# Shaping a nanobody to a C40 family peptidase

A tryptophan on a loop of the target, a C40 family peptidase from Eggerthellaceae, lies against several side chains of the starting nanobody. All structures and binding effects described here come from prediction, not from laboratory experiments.

Target sequence (possibly one domain of the protein): MGNYGSVVDYAMSRIGCPYVWAAEGPDAFDCSGLVRWAYLQVGISLPHYTESLYACAKNRVPVSEARPGDVLYRPGHVGIAVSYGGSHYVHAPTFNAYVRDTDPLSWSGFTCALQF

Starting nanobody: QVQLVESGGGLVQAGGSLRLACIASGRTFSIEVMAWFRQAPGKEREFVAAIEWIGGTTYYGESVKGRFTISRDNAKNTVYLQMNRLKPEDTAVYFCAAYVEDDEPGRPPGLLMFWGQGTQVTVSS

Co-folded model of the target and the binder:
């Protein structure tokens, strides 16, 4: 088992897994399924759907205040911040794609970061 | 943009049936998934059912599996929820949702989500 002590490490370990709507891992994910799976690995159980994640977050902060592991959110889509401020983030983006960390934050449309 | 209008809610006795409909309008060619959620008073919004628009694969929440059926009529841009053997626990506002892919250059990756206004379903004992 490598040195996986954080949500970020678990999410990054899934790069290359296919996007499948409603999937929750370990080998296929939708956007919120990746979030749910990564948090479950550190003992935190989260709801699957993006709007439920928004509703149950303990804090909602501007994207610029995101910490590694925080959930970057817009209606209908989420990702996991890898860097402070979320300029590096990982997500399961959409149909016919794979978990990846290569999309620019400036194109993301994320409106806040969710903290659990 | 996509607009969604639900209909078919109402009052029904336990054991009865209702059929909800949701008509999509606007830029409907980009819809990937249509779904139903519900929210009972004092509870979080709960996934009920979804259908992939092109392939027709269906998904159901555990509490409704076997009793509810989602279907679509792509020609009418309409998704339906057939609700059978209704229980008082099914009482909620039912919301239609659409997950939409926007292919335009410069658009954010991932699906966009649109909601209807909701329709009330009340199941009396």
């Amino acid at each position: 088992m490598g040195n996986y002590g954080s949500v970020v490490d678990y999410a990054m370990s899934r790069i290359g897994c296919p996007y499948v709507w409603a999937a929750e891992g370990p080998d296929a994910f939708d956007c919120s399924g990746l979030v749910r799976w990564a948090y479950l690995q550190v003992g935190i159980s989260l709801p699957h759907y993006t709007e439920s994640l928004y509703a149950c977050a303990k804090n909602r902060v501007p994207v610029s205040e995101a910490r590694p592991g925080d959930v970057l959110y817009r209606p209908g889509h989420v990702g996991i911040a890898v860097s402070y401020g979320g300029s590096h983030y990982v997500h399961a983006p959409t149909f016919n794609a794979y978990v990846r960390d290569t999309d620019p934050l400036s194109w993301s449309g994320f409106t806040c970061a969710l903290q659990f | 943009q996509v607009q969604l209008v639900e209909s078919g809610g109402g009052l029904v006795q336990a054991g009865g049936s209702l059929r909800l409909a949701c008509i999509a309008s606007g830029r409907t060619f980009s819809i990937e998934v249509m779904a139903w959620f519900r929210q009972a008073p004092g509870k979080e919004r709960e996934f009920v059912a979804a259908i992939e628009w092109i392939g027709g694969t269906t998904y159901y929440g555990e509490s409704v599996k076997g009793r509810f059926t989602i279907s679509r009529d792509n020609a009418k841009n309409t998704v339906y929820l057939q609700m059978n053997r209704l229980k008082p626990e099914d009482t909620a506002v039912y919301f239609c949702a659409a997950y939409v892919e926007d292919d335009e250059p410069g658009r954010p990756p991932g699906l966009l989500m649109f909601w209807g206004q909701g329709t009330q379903v009340t199941v009396s004992s």

Numbering runs sequentially along each chain, without an antibody scheme. Replacements are always in the binder, and target residues are identified as such.

That tryptophan is target W21, met by binder V33, A50, Y59 and Y99. Nearby, framework residues F37 and F47 rest on target Y49, while the binder's CDR3 loop forms backbone hydrogen bonds to target R74. Each mutant is built on the running best and compared with it.

## Mutant 1

What do E32R and P108F do together? E32 in CDR1 lies against target F95, and P108 in CDR3 against target S108.

Result: The pair is computed to be favorable and becomes the running best. Both new residues keep the same partners, while binder E101 loses contact with target T94. Phenylalanine may offer more packing surface than proline, but neither replacement can be credited alone.

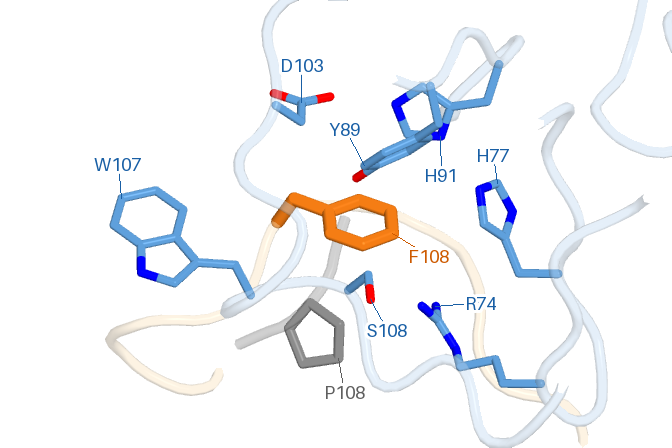
P108F near target R74, W107 and S108, with the old side chain gray, the new one orange and target residues blue. Throughout, dashed lines are the polar contacts of just the one model drawn; a bond that most other predictions lack is treated as absent in the text.

## Mutant 2

How does P109E fare? In the running best, this CDR3 proline only grazes target P93, T94 and R100.

Result: The score is essentially unchanged, so proline stays. E109 makes backbone hydrogen bonds to target R74 and W107 and a salt bridge with target R100. It also sits against the negatively charged target D103, and repulsion may cancel the gains.

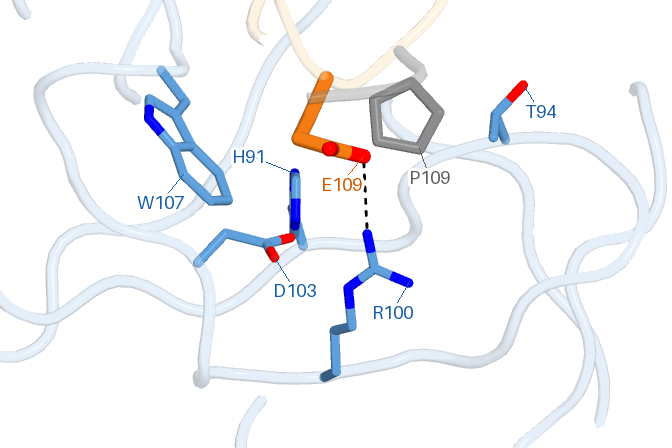
P109E near target R100, D103 and W107.

## Mutant 3

What follows from F108H, G110R and L111I in CDR3? F108 touches target S108, the backbones of G110 and L111 bond to target R74, and L111 also rests on target F95.

Result: The trio is computed to be neutral and is not kept. H108 meets target D103 and W107, I111 adds contact with target T94, and binder E101 bonds to T94 again. R110 loses the glycine's hydrogen bond and brings positive charge near target R74, so gains and losses may balance.

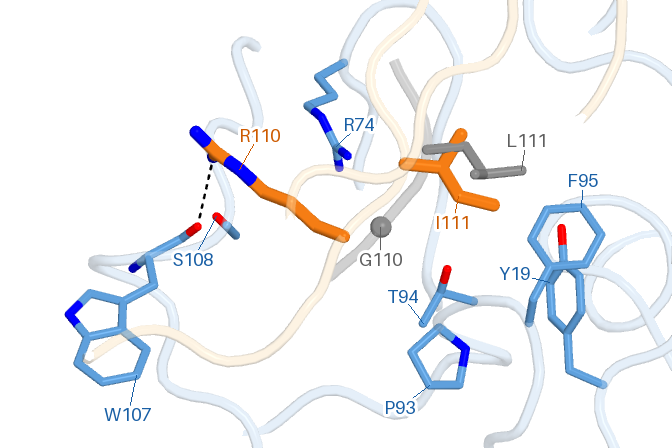
L111I and G110R near target R74, T94 and F95.

## Mutant 4

What is the effect of V33M, Y59D and R107W? V33 in CDR1 touches target W21 and F95, Y59 in CDR2 covers target W21 and A22, and R107 in CDR3 brushes target W107.

Result: This mutant is far inferior by the score and is dropped. M33 and the new tryptophan keep their predecessors' contacts. D59 gains a hydrogen bond to target Y49 but leaves target W21. Trading an aromatic neighbor of that tryptophan for a charge is a plausible cost, though it is not tested alone.

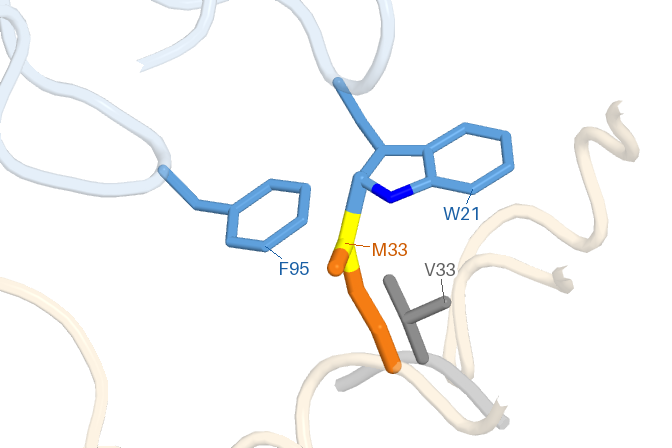
V33M beside target W21 and F95.

## Mutant 5

How does the binder respond to R32W, Y99E and L111F? R32 and L111 both lie on target F95, with L111 also bonding to target R74, and Y99 in CDR3 lies on target W21.

Result: The combination is computed to be strongly unfavorable and is discarded. The prediction finds no reliable binding arrangement, so new contacts cannot be read. Placing a charge by target W21, or crowding target F95 with larger rings, could be responsible.

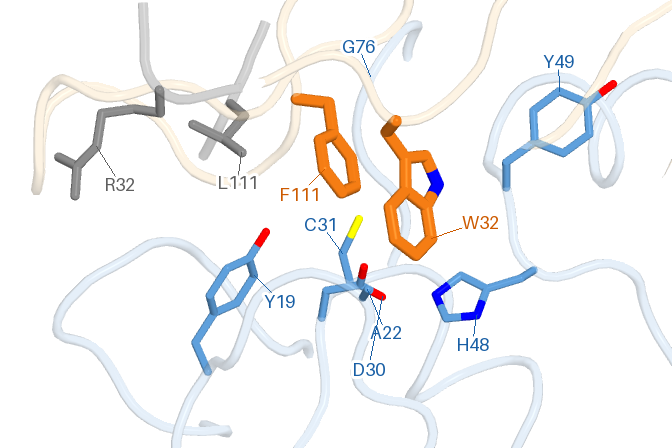
L111F and R32W, with target Y19, Y49 and G76 among the residues drawn.

## Mutant 6

What does V33M do alone? The valine touches both target W21 and target F95.

Result: Methionine is inferior by the score, and valine stays. The partners are unchanged, so the contacts offer no explanation, though a compact side chain may fit better between the rings. The loss is smaller than in mutant 4, suggesting that Y59D, R107W or both add a cost there.

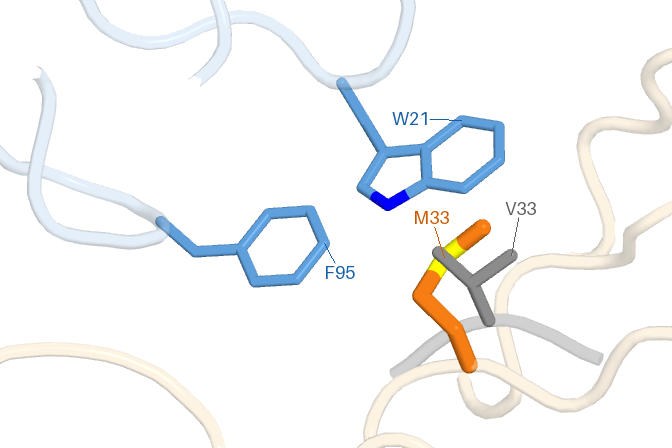
V33M with target W21 and F95.

## Mutant 7

What happens with G110I and M113E? The G110 backbone bonds to target R74, and M113, late in CDR3, rests on target G76.

Result: The prediction is unfavorable, and the pair is set aside. I110 lies against target R74 and H77, but the backbone bonds to R74 from binder positions 110 and 111 disappear. E113 bonds to target T50 yet approaches the like charge of target E51. Either the lost bonds or the repulsion could account for the decline.

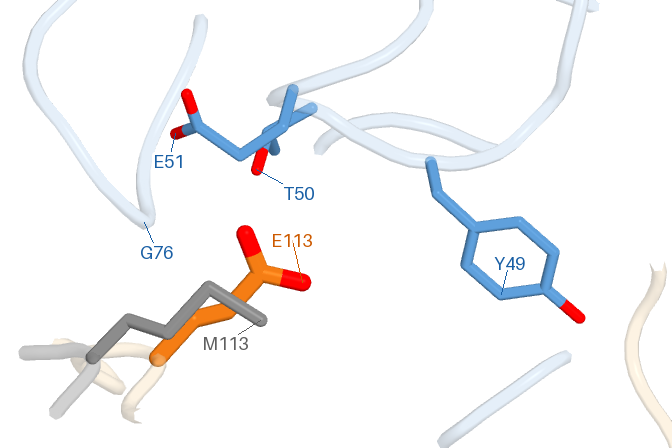
M113E near target T50, E51 and G76.

## Mutant 8

Where do R32Q, G55S and F108P lead? R32 touches target F95, G55 in CDR2 has no stable partner, and F108 touches target S108.

Result: By the score, the mutant is inferior and is not retained. Q32 still meets target F95, and S55 finds no lasting contact. The restored proline only skims target W107. This fits a benefit from phenylalanine at 108 without isolating it.

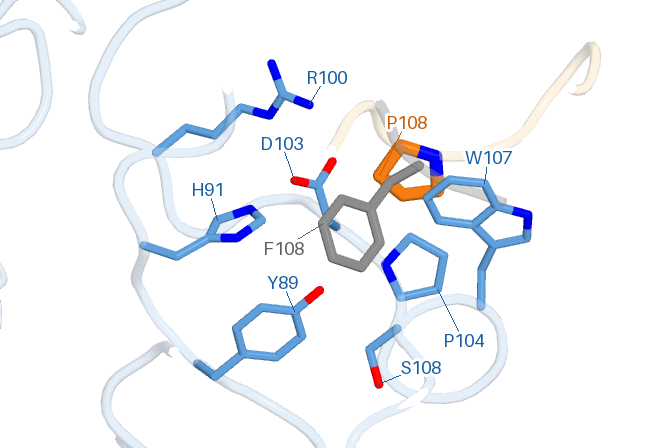
F108P near target D103, W107 and S108.

## Mutant 9

Does G106M matter? This CDR3 glycine makes only faint contact with target W107.

Result: The computed effect is negligible, and glycine remains. Methionine touches target W107 just as lightly, so its added hydrophobic surface apparently goes unused.

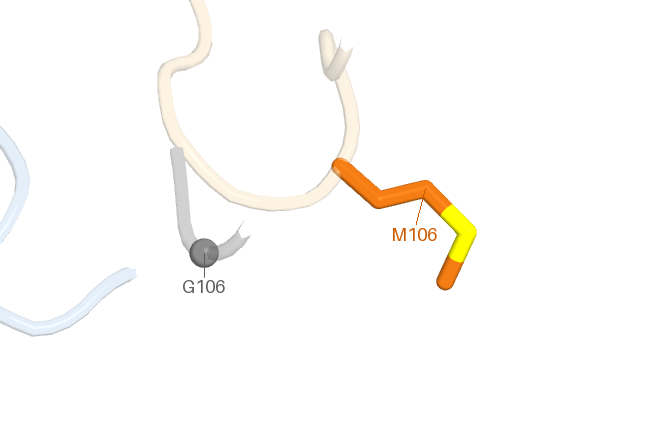
G106M, with the old binder laid onto the new pose and no target residue close enough to draw.

## Mutant 10

What does L112V change? This CDR3 leucine has only a glancing contact with target R74.

Result: The designs are about level by the score, so leucine is kept. Valine brushes target R74 and P75, suggesting that neither side chain contributes much to the interface.

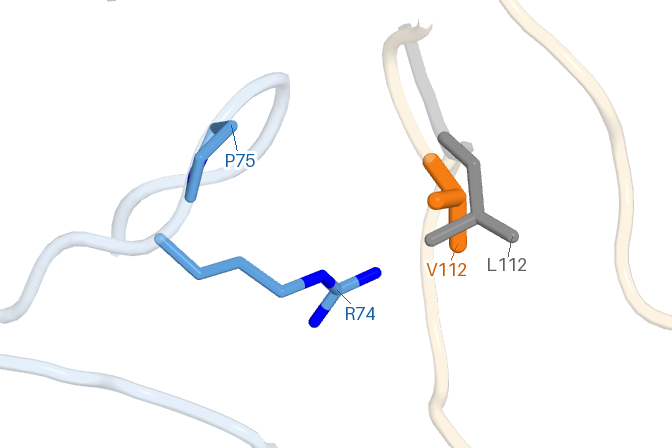
L112V near target R74 and P75.

## Mutant 11

How do R107Q and L111Y perform? Binder R107 grazes target W107, while L111 bonds through its backbone to target R74 and rests on target F95.

Result: They are computed to be unfavorable and are left behind. The binder shifts, with Q107 against target W107 and G109, and Y111 bonding to target G76 and T94. Binder F108 gains a backbone bond to target R74, but positions 110 and 111 lose theirs. Binder F37 also leaves target Y49, and binder Y59 leaves target A22. The larger ring may force a move that costs more than it gains.

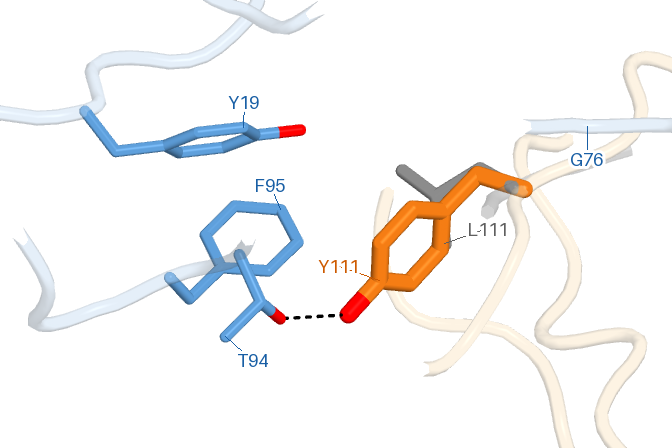
L111Y near target G76, T94 and F95, with the old binder laid onto the new pose.

## Mutant 12

What about P109V? The proline still only skims target P93, T94 and R100.

Result: Valine is superior by the score and joins the running best. It lies against target H91, D103 and W107, with backbone hydrogen bonds to target R74 and W107. Removing proline frees a backbone NH and lets the loop adjust. Glutamate makes the same backbone bonds in mutant 2, so valine's advantage probably lies in filling the space without a charge beside target D103.

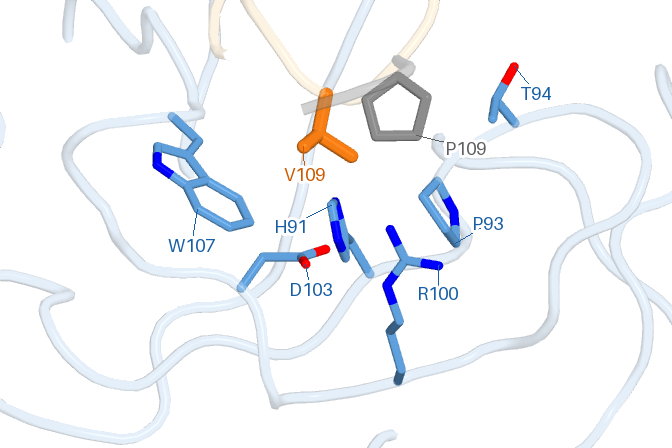
P109V near target H91, D103 and W107.

## Mutant 13

What comes of G110L with L111I? Both original residues bond to target R74 through the backbone, and L111 touches target F95.

Result: The pair is computed to be unfavorable and is not adopted. L110 meets target R74 and S108, and I111 reaches target T94. However, binder positions 109 and 110 lose their backbone bonds to R74, and binder F108 loses contact with target R74 and G109. A bulky residue at 110 may disturb this stretch of the loop.

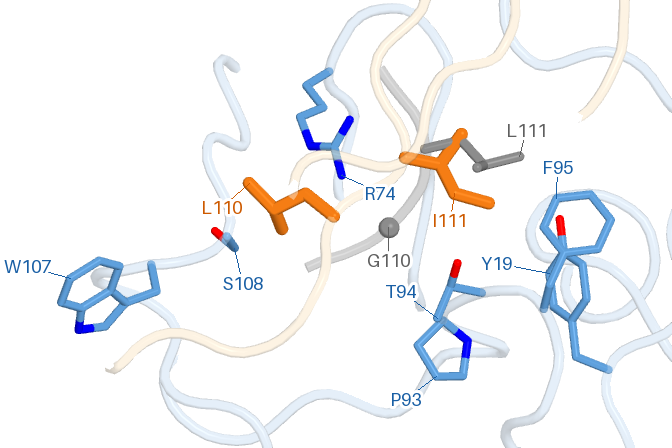
L111I and G110L near target R74, T94, F95 and S108.

## Mutant 14

What does L111I do by itself? Leucine combines a backbone bond to target R74 with packing against target F95.

Result: Isoleucine is inferior by the score, so leucine stays. I111 keeps both interactions, touches target T94 and adds a backbone bond to target P93, but binder G110 loses its bond to R74. Branching close to the backbone may strain the loop. In the neutral mutant 3, the accompanying replacements or the proline at 109 may mask that cost.

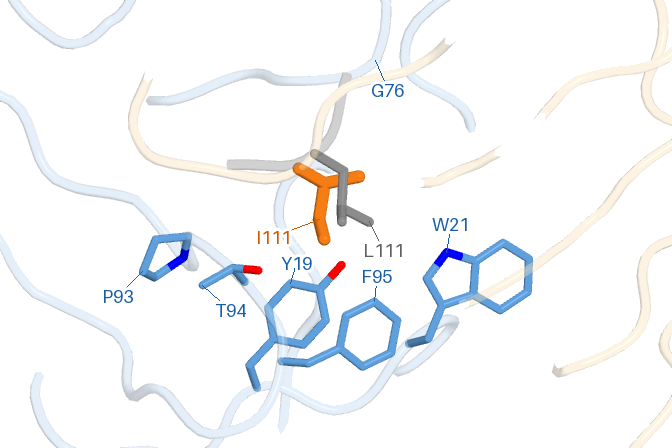
L111I near target P93, T94 and F95.

## Mutant 15

And L111F alone? The leucine again starts against target F95, with its backbone bonded to target R74.

Result: This replacement is computed to be unfavorable and is dropped. F111 keeps both interactions and reaches target Y19, while binder E52 meets target F95 and binder E101 bonds to target T94. These added contacts do not explain the decline. Leucine's shape may simply fit better than either a ring or isoleucine.

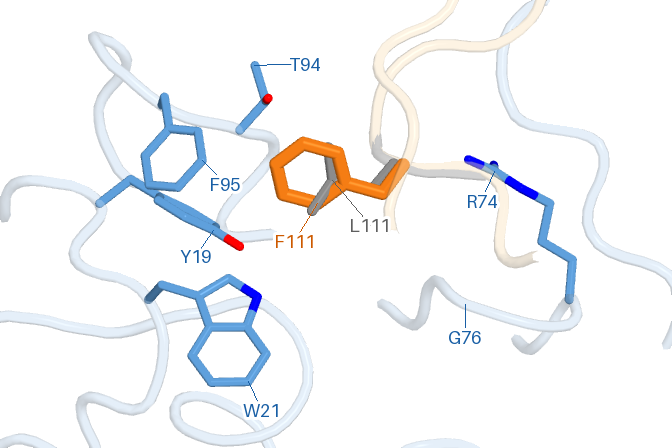
L111F near target Y19, R74 and F95.

## Mutant 16

How does R32K compare? The CDR1 arginine lies against target F95.

Result: The score hardly moves, and arginine remains. Lysine touches the same ring, suggesting that either long, positively charged side chain serves here.

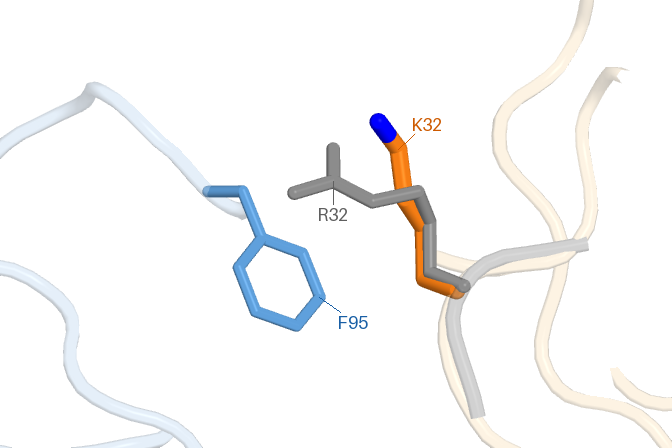
R32K beside target F95.

## Mutant 17

What do D103E, R107K and M113L do together in CDR3? Binder D103 has no stable partner, binder R107 brushes target W107, and M113 rests on target G76.

Result: The trio is computed to be favorable and becomes the running best. E103 and K107 engage the target no more than their predecessors. L113 lies against target E51, P75 and G76, and binder E101 regains its bond to target T94. Leucine's broader packing is a plausible cause, although no mutant isolates it.

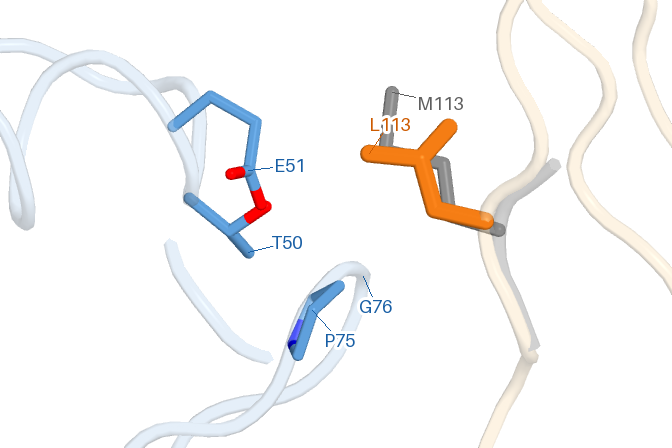
M113L near target E51, P75 and G76.

## The overall best design

Mutant 17 is the overall best, carrying E32R, D103E, P108F, P109V, R107K and M113L. It is far superior to the starting nanobody by the score, and its interface is predicted with confidence.

Final sequence: QVQLVESGGGLVQAGGSLRLACIASGRTFSIRVMAWFRQAPGKEREFVAAIEWIGGTTYYGESVKGRFTISRDNAKNTVYLQMNRLKPEDTAVYFCAAYVEDEEPGKFVGLLLFWGQGTQVTVSS

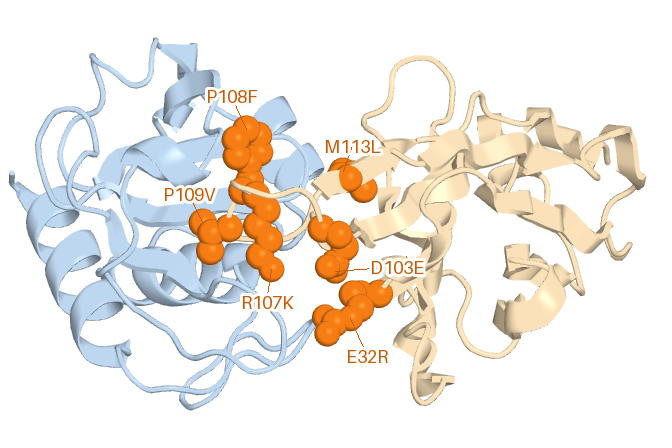
The whole final complex, with the target pale blue, the binder pale orange and side chains that differ from the start as orange spheres.

## What this target wants from a binder

The predictions favor a CDR3 whose backbone bonds to target R74 from positions 109, 110 and 111. The best-supported choices are valine at 109, against target H91 and D103, and leucine at 111, against target F95. Glycine at 110 and the uncharged F108 and L113 complete the arrangement, though evidence for these comes only from combined replacements.

Around target W21, the predictions favor compact V33 and appear to favor keeping aromatic Y59 and Y99. Binder F37 and F47 cover target Y49 but are never varied. Arginine or lysine at 32 suits target F95, while the replacements tried at 106 and 112 make little difference.

The predictions argue against methionine at 33 and isoleucine or aromatic rings at 111. More tentatively, they discourage bulky hydrophobic residues at 110 and acidic side chains beside target W21, E51 or D103. Extra contacts alone do not ensure better predicted binding, especially when they displace existing backbone hydrogen bonds.